Mutating a nanobody against a bacterial KilA-N domain-containing protein

Target, possibly one domain of the full protein: MIRNWLRTRDTIEFLGLWESIHNSNFNPVEFDGFRKEAGANAFTLSPSQWINKTHAIGIVSKSGRYGGTFAHSDIALEFASWISAEFKLYLIQDYKRLKSDENSRLSLNWNLNREIAKIKGL

Starting nanobody: QVQLVESGGGLVQAGGSLRLSCAASGFTLPIYLMAWYRQAPGKEREWVAAIDPKYGIPKYADSVKGRFTISRDNAKNTVYLQMNSLKPEDTAVYYCYVSDYDSYWGQGTQVTVSA

Modelled complex:
Amino acid sequence: MIRNWLRTRDTIEFLGLWESIHNSNFNPVEFDGFRKEAGANAFTLSPSQWINKTHAIGIVSKSGRYGGTFAHSDIALEFASWISAEFKLYLIQDYKRLKSDENSRLSLNWNLNREIAKIKGL
Amino acid sequence: QVQLVESGGGLVQAGGSLRLSCAASGFTLPIYLMAWYRQAPGKEREWVAAIDPKYGIPKYADSVKGRFTISRDNAKNTVYLQMNSLKPEDTAVYYCYVSDYDSYWGQGTQVTVSA
Repeated sequence: MIRNWLRTRDTIEFLGLWESIHNSNFNPVEFDGFRKEAGANAFTLSPSQWINKTHAIGIVSKSGRYGGTFAHSDIALEFASWISAEFKLYLIQDYKRLKSDENSRLSLNWNLNREIAKIKGL
Repeated sequence: QVQLVESGGGLVQAGGSLRLSCAASGFTLPIYLMAWYRQAPGKEREWVAAIDPKYGIPKYADSVKGRFTISRDNAKNTVYLQMNSLKPEDTAVYYCYVSDYDSYWGQGTQVTVSA
């Protein structure tokens, strides 16, 4: 499952963006190489290869009896959304509901929002 | 048609400074990396500095940290490399590199640092 996730270009692009923002030691050249190879039938990428080559910190691979792959929560949510379309839809809908609640409290500018919404055909 | 136009190379004494420029045009796809590479005679091309075109977050090779600064002007889609405290070991052809779904290289600009 993780191997299939890591071989996709969209995943590598997400991870690269996250590391670019949060990791001062990230190697963007190795990321670019992986991004260009991603999606090819022969391309594979393990968590260890990603971490060792790019100096990524958003995922951590530990060996041994209690080892495994661990991820920052942003990345774990992206992985869950990749696995499950139902979960992805839930996240999208829950975000929209939360923003609707926030906008209701800030309803002073309803007329302005109506003017912006007239931008159509986009 | 993607075009990369480099400038700013030249001859400078050790301890001196140069500023390289690379103007990028013709991109219609998202750009994922803008970078400078260099290649000294008889050596492989090596990465020097990179910048995220969207957030402007710079990254550097260890050999240039603290001496070189990469920056960009999003309005002009131009990337710069400010090179300070230059050493003879910095002598190389410097290449602008831009990556979208494909790789694009400039023609290179010679930087020569004399002792």

The target site is largely helical, with hydrophobic Leu17, Ile21, Pro28 and Val29 alongside charged Arg9, Asp32, Arg35 and Lys36. All structures and binding changes here come from computation, not experiment. Nanobody numbering is sequential, and mutations are always in the nanobody. Each candidate is compared with the working design, the best so far.

Q: Asp52 in CDR2 has no steady contact, while the backbone of Asp102 in CDR3 hydrogen-bonds to target Lys36. Do Asp52 to Asn and Asp102 to Glu disrupt association?

A: No, predicted association is essentially unaffected. Neither new residue holds a contact, and binder Ser99 also lets go of Lys36, so those bonds seem dispensable.

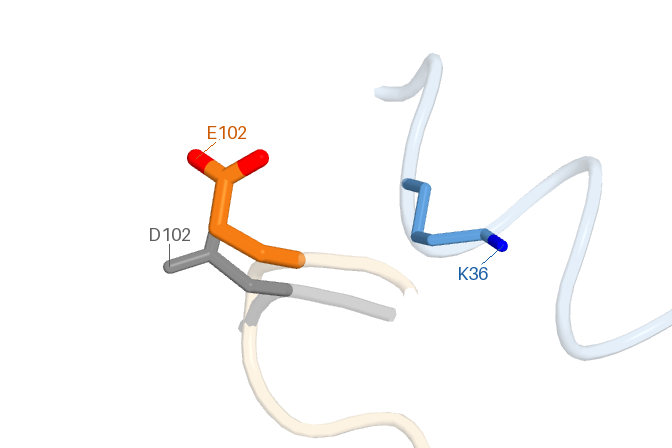
Asp102 to Glu near Lys36, with the old side chain gray, the new one orange and the target blue. Each close-up shows one of several predicted models, with close polar atoms joined by dashes; the text follows the consensus of the predictions, so the two can differ.

Q: Tyr32 in CDR1 rests against target Arg35, and Asp52 has no steady partner. Would Tyr32 to Ala with Asp52 to Ser bind less well?

A: Yes, less well in the prediction, with no reliable placement. Losing the ring against Arg35 may contribute, though either mutation could be responsible.

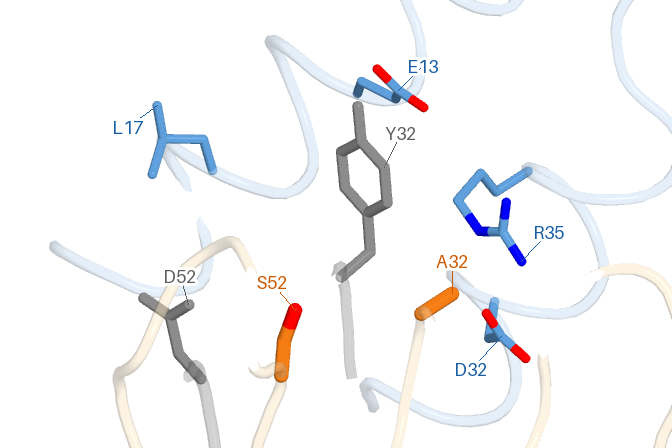
Tyr32 to Ala and Asp52 to Ser, with target Glu13, Leu17, Asp32 and Arg35.

Q: Ile57 in CDR2 lies against target Ser20 and Ile21. What do Ile57 to Ala and, at the noncontacting position, Asp52 to Gly mean for engagement?

A: Probably much weaker engagement, and the binder's position becomes uncertain. Alanine would cover less hydrophobic surface, and glycine may loosen the loop.

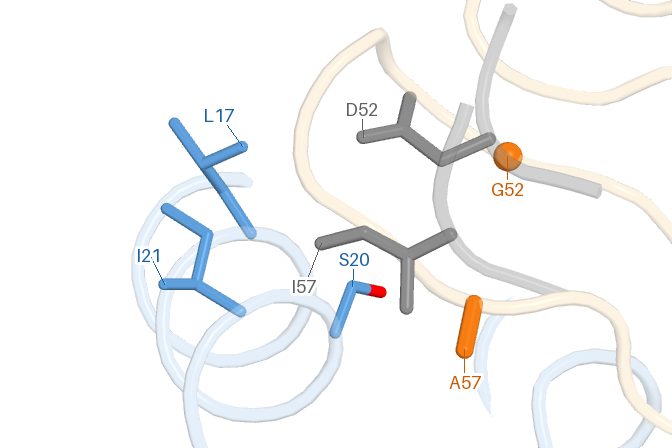
Ile57 to Ala and Asp52 to Gly, with target Leu17, Ser20 and Ile21.

Q: Ala50 in CDR2 touches target Pro28, and Ser103 in CDR3 hydrogen-bonds to target Lys36. Is Ala50 to Met with Ser103 to Trp an upgrade or a downgrade?

A: A large predicted downgrade, with no dependable pose. Both replacements are bulkier and may crowd the interface.

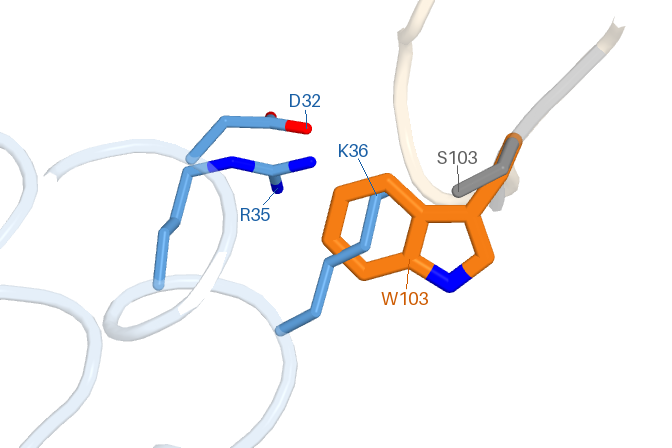
Ser103 to Trp, overlaid on the earlier pose, with target Asp32, Arg35 and Lys36.

Q: In CDR3, Asp100 and Asp102 make backbone hydrogen bonds to target Arg35 and Lys36, respectively. Do Asp100 to Met and Asp102 to Asn improve binding?

A: No, predicted binding falls and the placement is uncertain. Removing two negative charges near basic residues may reduce attraction.

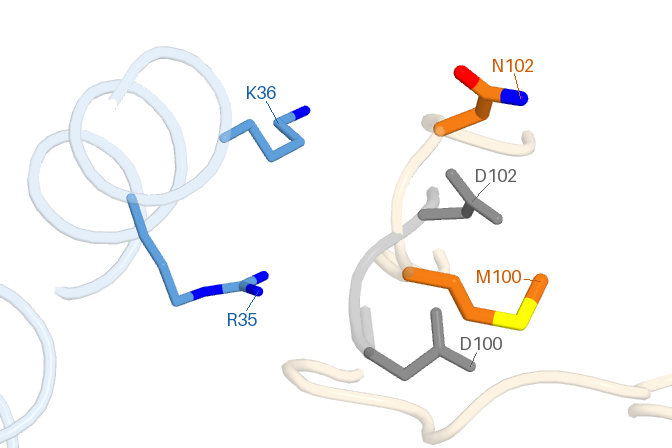
Asp100 to Met and Asp102 to Asn, with target Arg35 and Lys36.

Q: Does Asp102 to Trp alone, at the residue whose backbone bonds to target Lys36, disrupt association?

A: No, modelled association is about the same. Tryptophan only grazes Lys36. Binder Ser99 and Asp100 lose bonds to target Arg35, while binder Leu33 gains target Val29. Position 102 apparently needs neither charge nor small size.

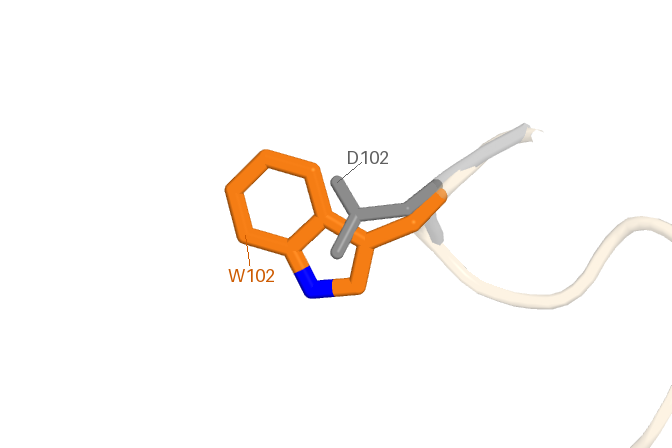
Asp102 to Trp, with the old binder overlaid on the new pose.

Q: Tyr101 in CDR3 only brushes target Arg9 and Lys36. Would Tyr101 to Glu bind less well?

A: No, it is predicted to bind better and becomes the working design. Glutamate forms a salt bridge with Arg9, and binder Tyr32 hydrogen-bonds to the same arginine. These gains seem to outweigh hydrogen bonds lost to target Asp32 and Arg35.

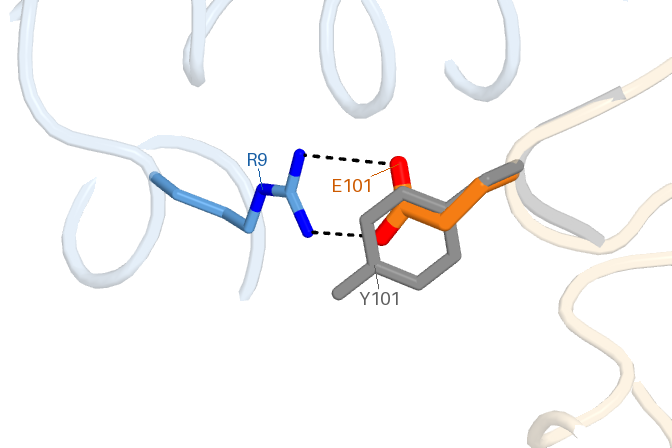
Tyr101 to Glu near target Arg9, with the old binder overlaid on the new pose.

Q: Met34 in CDR1 has no steady contact, and Glu101 pairs with target Arg9. What follows from Met34 to Thr with Glu101 to Ser?

A: Probably far weaker engagement, with no trustworthy pose. Serine cannot form the salt bridge, and since position 34 usually faces a nanobody's core, threonine may also unsettle the loop.

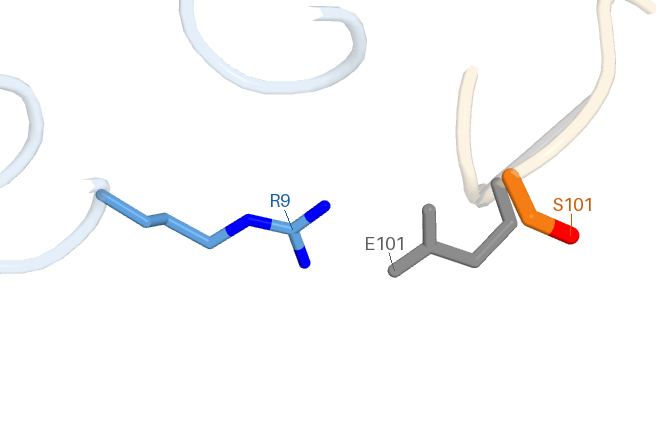
Glu101 to Ser, overlaid on the earlier pose, with target Arg9.

Q: Ser99 in CDR3 hydrogen-bonds to target Asp32 and Lys36, and Asp100 skims Lys36. Is Ser99 to Lys with Asp100 to Trp an upgrade or a downgrade?

A: A steep computed downgrade, leaving the placement unresolved. Extra bulk and a more positive loop may both fit poorly beside Lys36.

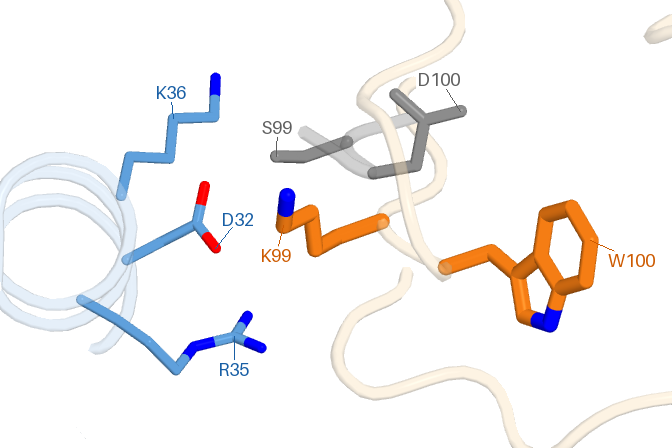
Ser99 to Lys and Asp100 to Trp, with target Asp32, Arg35 and Lys36.

Q: Leu33 in CDR1 contacts target Pro28, Val29 and Asp32, while Ser99 bonds to Asp32 and Lys36. Do Leu33 to His and Ser99 to Val improve binding?

A: No, predicted binding drops sharply and no convincing pose emerges. Histidine brings polarity to a hydrophobic patch and valine lacks serine's hydroxyl, and either could matter.

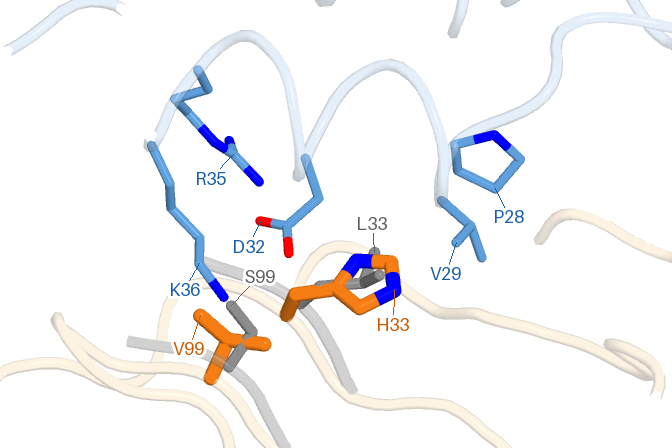
Leu33 to His and Ser99 to Val, overlaid on the earlier pose, with target Pro28, Val29, Asp32, Arg35 and Lys36.

Q: Tyr55 in CDR2 leans on target Leu17, and Ser103 hydrogen-bonds to target Lys36. Do Tyr55 to Ile and Ser103 to Asp disrupt association?

A: No, predicted association is promoted, and both mutations enter the working design. Isoleucine touches Leu17 and target Ser20, aspartate makes a salt bridge with Lys36, and binder Asp52 gains one with target Arg35. Packing and charge pairing may both help, but their shares are unknown.

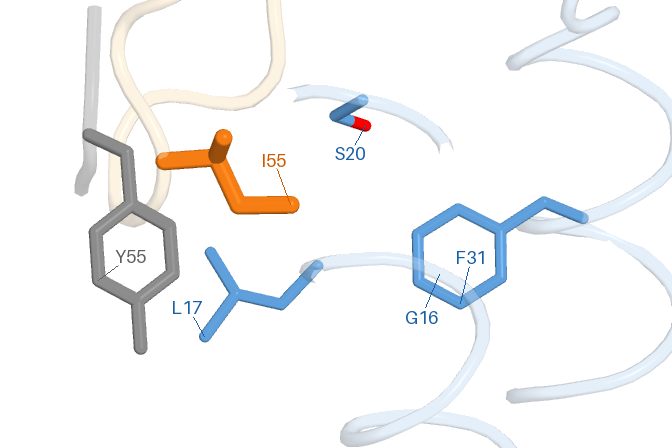
Tyr55 to Ile, with target Gly16, Leu17, Ser20 and Phe31.

Q: Leu33 now touches target Val29 and Asp32, and Glu101 bridges to target Arg9. Would Leu33 to Thr with Glu101 to Asp bind less well?

A: Yes, far less well by prediction, with an uncertain pose. Both side chains are shorter, so either may fall short of its partners.

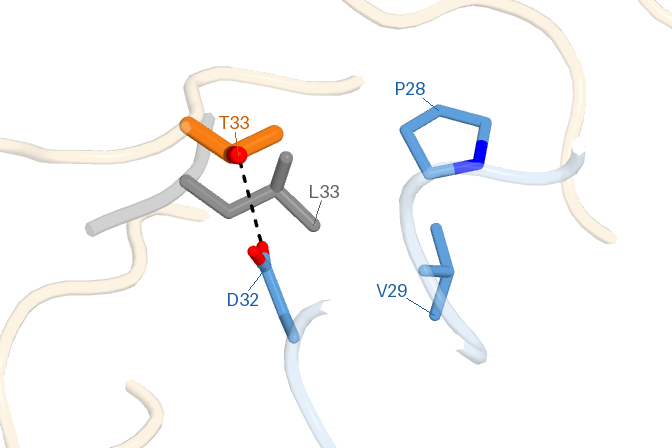
Leu33 to Thr, with target Pro28, Val29 and Asp32.

Q: Neither Pro53 nor Gly56 in CDR2 steadily touches the target. What do Pro53 to Val and Gly56 to Asp mean for engagement?

A: Probably stronger engagement, so the working design takes both. Neither new residue makes steady contact, but binder Ile55 gains target Phe31, while binder Tyr32 loses a backbone bond to target Arg35. The loop may shift favorably, though the contacts give no firm explanation.

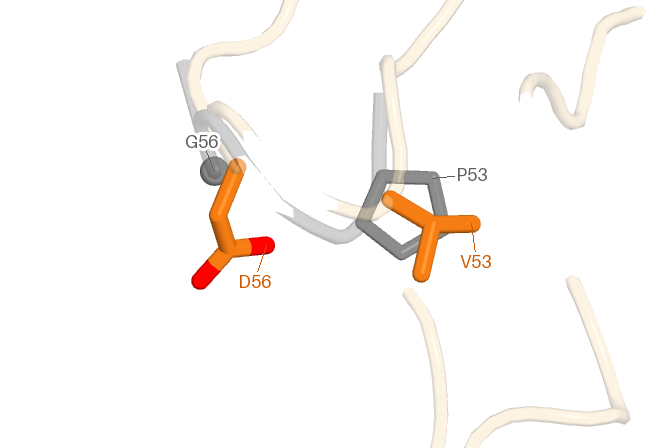
Close-up of Pro53 to Val and Gly56 to Asp.

Q: Ile57 sits against target Ser20 and Ile21, and Asp103 pairs with target Lys36. Is Ile57 to Phe with Asp103 to Arg an upgrade or a downgrade?

A: A large predicted downgrade. Phenylalanine keeps both partners, whereas arginine lies against Lys36 with no salt bridge. Like-charge repulsion is a plausible cause, although the larger ring may also contribute.

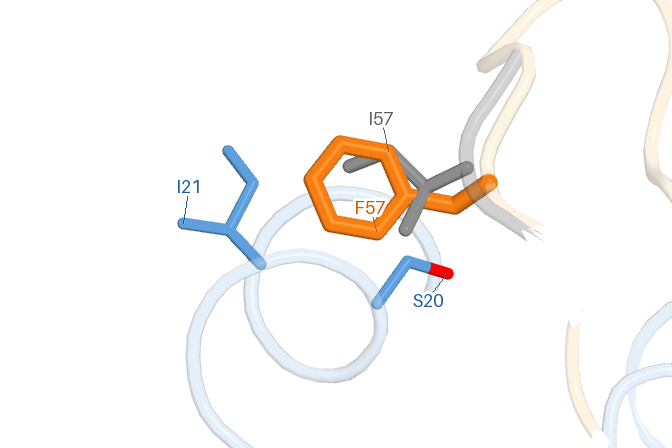
Ile57 to Phe, with target Ser20 and Ile21.

Q: Ala35 in CDR1 scarcely reaches target Val29, and Ile57 covers target Ser20 and Ile21. Do Ala35 to Met and Ile57 to Thr improve binding?

A: No, computed binding is far worse. Methionine contacts target Pro28 and Val29, but threonine loses Ile21 and only grazes Ser20, and binder Tyr32 loses target Arg9. Lost hydrophobic contact or displacement by methionine could explain it.

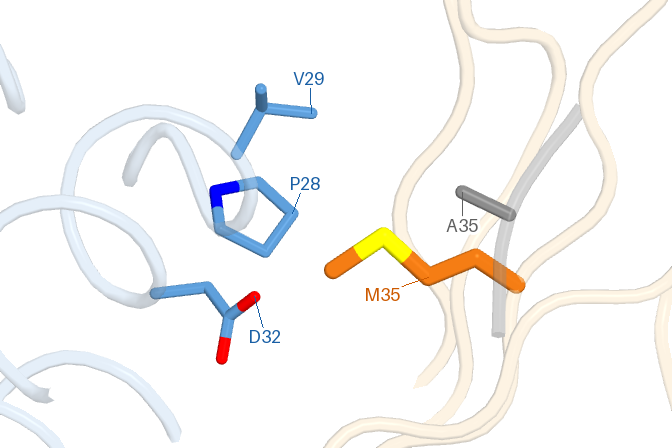
Ala35 to Met, with target Pro28, Val29 and Asp32.

Q: Leu33 rests on target Val29 and Asp32. Does Leu33 to Ile disrupt association?

A: Yes, predicted association is weakened. Isoleucine keeps Asp32 but trades Val29 for target Pro28, and binder framework residues Tyr37 and Trp47 lose Val29 too. Branching nearer the backbone seems to disturb the fit, so hydrophobicity alone is apparently insufficient.

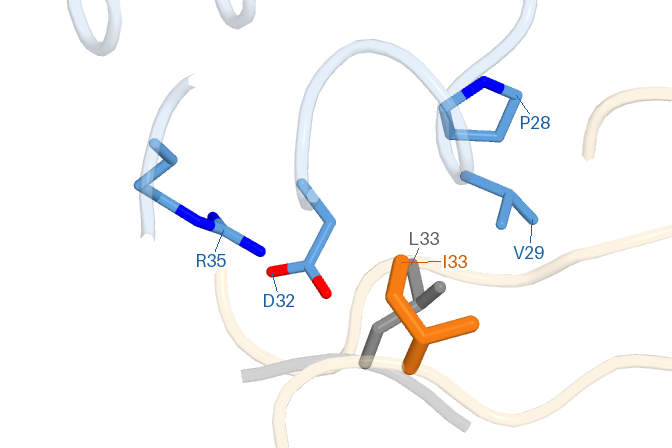
Leu33 to Ile, with target Pro28, Val29, Asp32 and Arg35.

Q: Tyr32 hydrogen-bonds to target Arg9 and lies against Arg35 and Lys36, while Ser99 bonds to target Asp32. Would Tyr32 to Ser with Ser99 to His bind less well?

A: Yes, less well as modelled. Both new residues hydrogen-bond to Asp32, and histidine touches Lys36, but tyrosine's contacts and the salt bridge from binder Glu101 vanish. Losing both links to Arg9 probably contributes.

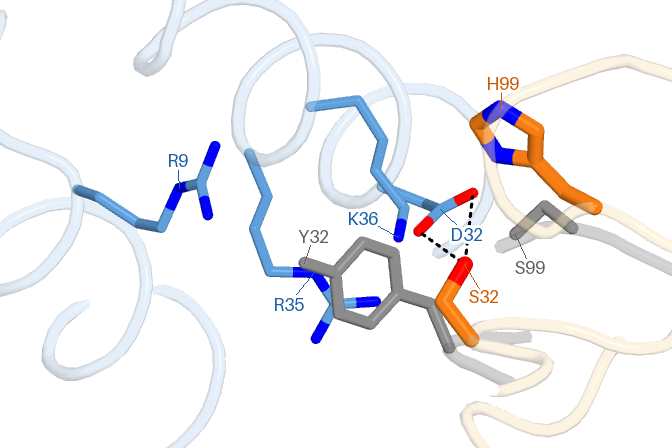
Tyr32 to Ser and Ser99 to His, with target Arg9, Asp32, Arg35 and Lys36.

Q: Asp102 now only brushes target Lys36. What does Asp102 to Glu mean for engagement?

A: Probably no change. Glutamate is equally marginal there, consistent with a tolerant position at the interface's edge.

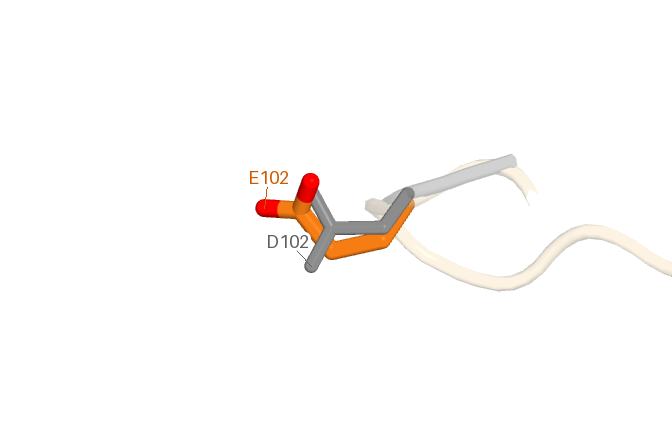
Close-up of Asp102 to Glu.

The best design carries Pro53 to Val, Tyr55 to Ile, Gly56 to Asp, Tyr101 to Glu and Ser103 to Asp. It is predicted to bind far better than the start, with a confidently modelled interface.

Final nanobody: QVQLVESGGGLVQAGGSLRLSCAASGFTLPIYLMAWYRQAPGKEREWVAAIDVKIDIPKYADSVKGRFTISRDNAKNTVYLQMNSLKPEDTAVYYCYVSDEDDYWGQGTQVTVSA

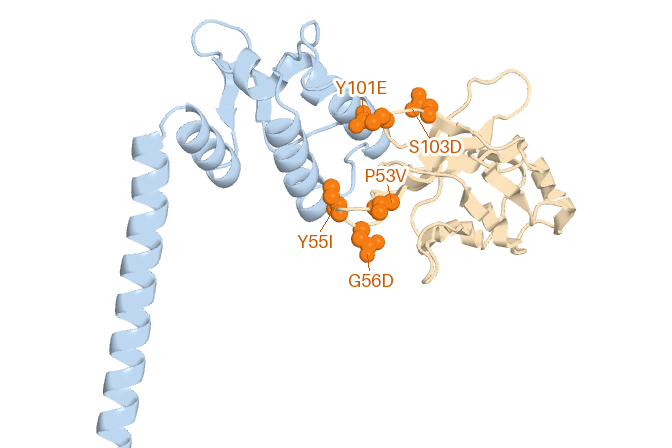
The final complex, with the target pale blue, the binder pale orange and mutated side chains as orange spheres.

The predictions favor acidic binder residues facing the target's basic ones: Glu101 with Arg9, Asp103 with Lys36 and Asp52 with Arg35. Only Glu101 is supported by a single mutation. They also favor keeping Tyr32 against these basic residues and a small hydroxyl at position 99 for target Asp32.

On the hydrophobic side, they favor binder Leu33, Tyr37, Trp47 and Ala50 around target Pro28 and Val29, with Ile55 and Ile57 covering target Leu17, Ser20, Ile21 and Phe31. Position 102 is forgiving. The changes to avoid are replacing Leu33, even with isoleucine, and, on the weaker evidence of paired mutations, replacing Ile57, shortening Glu101, adding bulk at 35, 50 or 99, or placing positive charge beside target Lys36.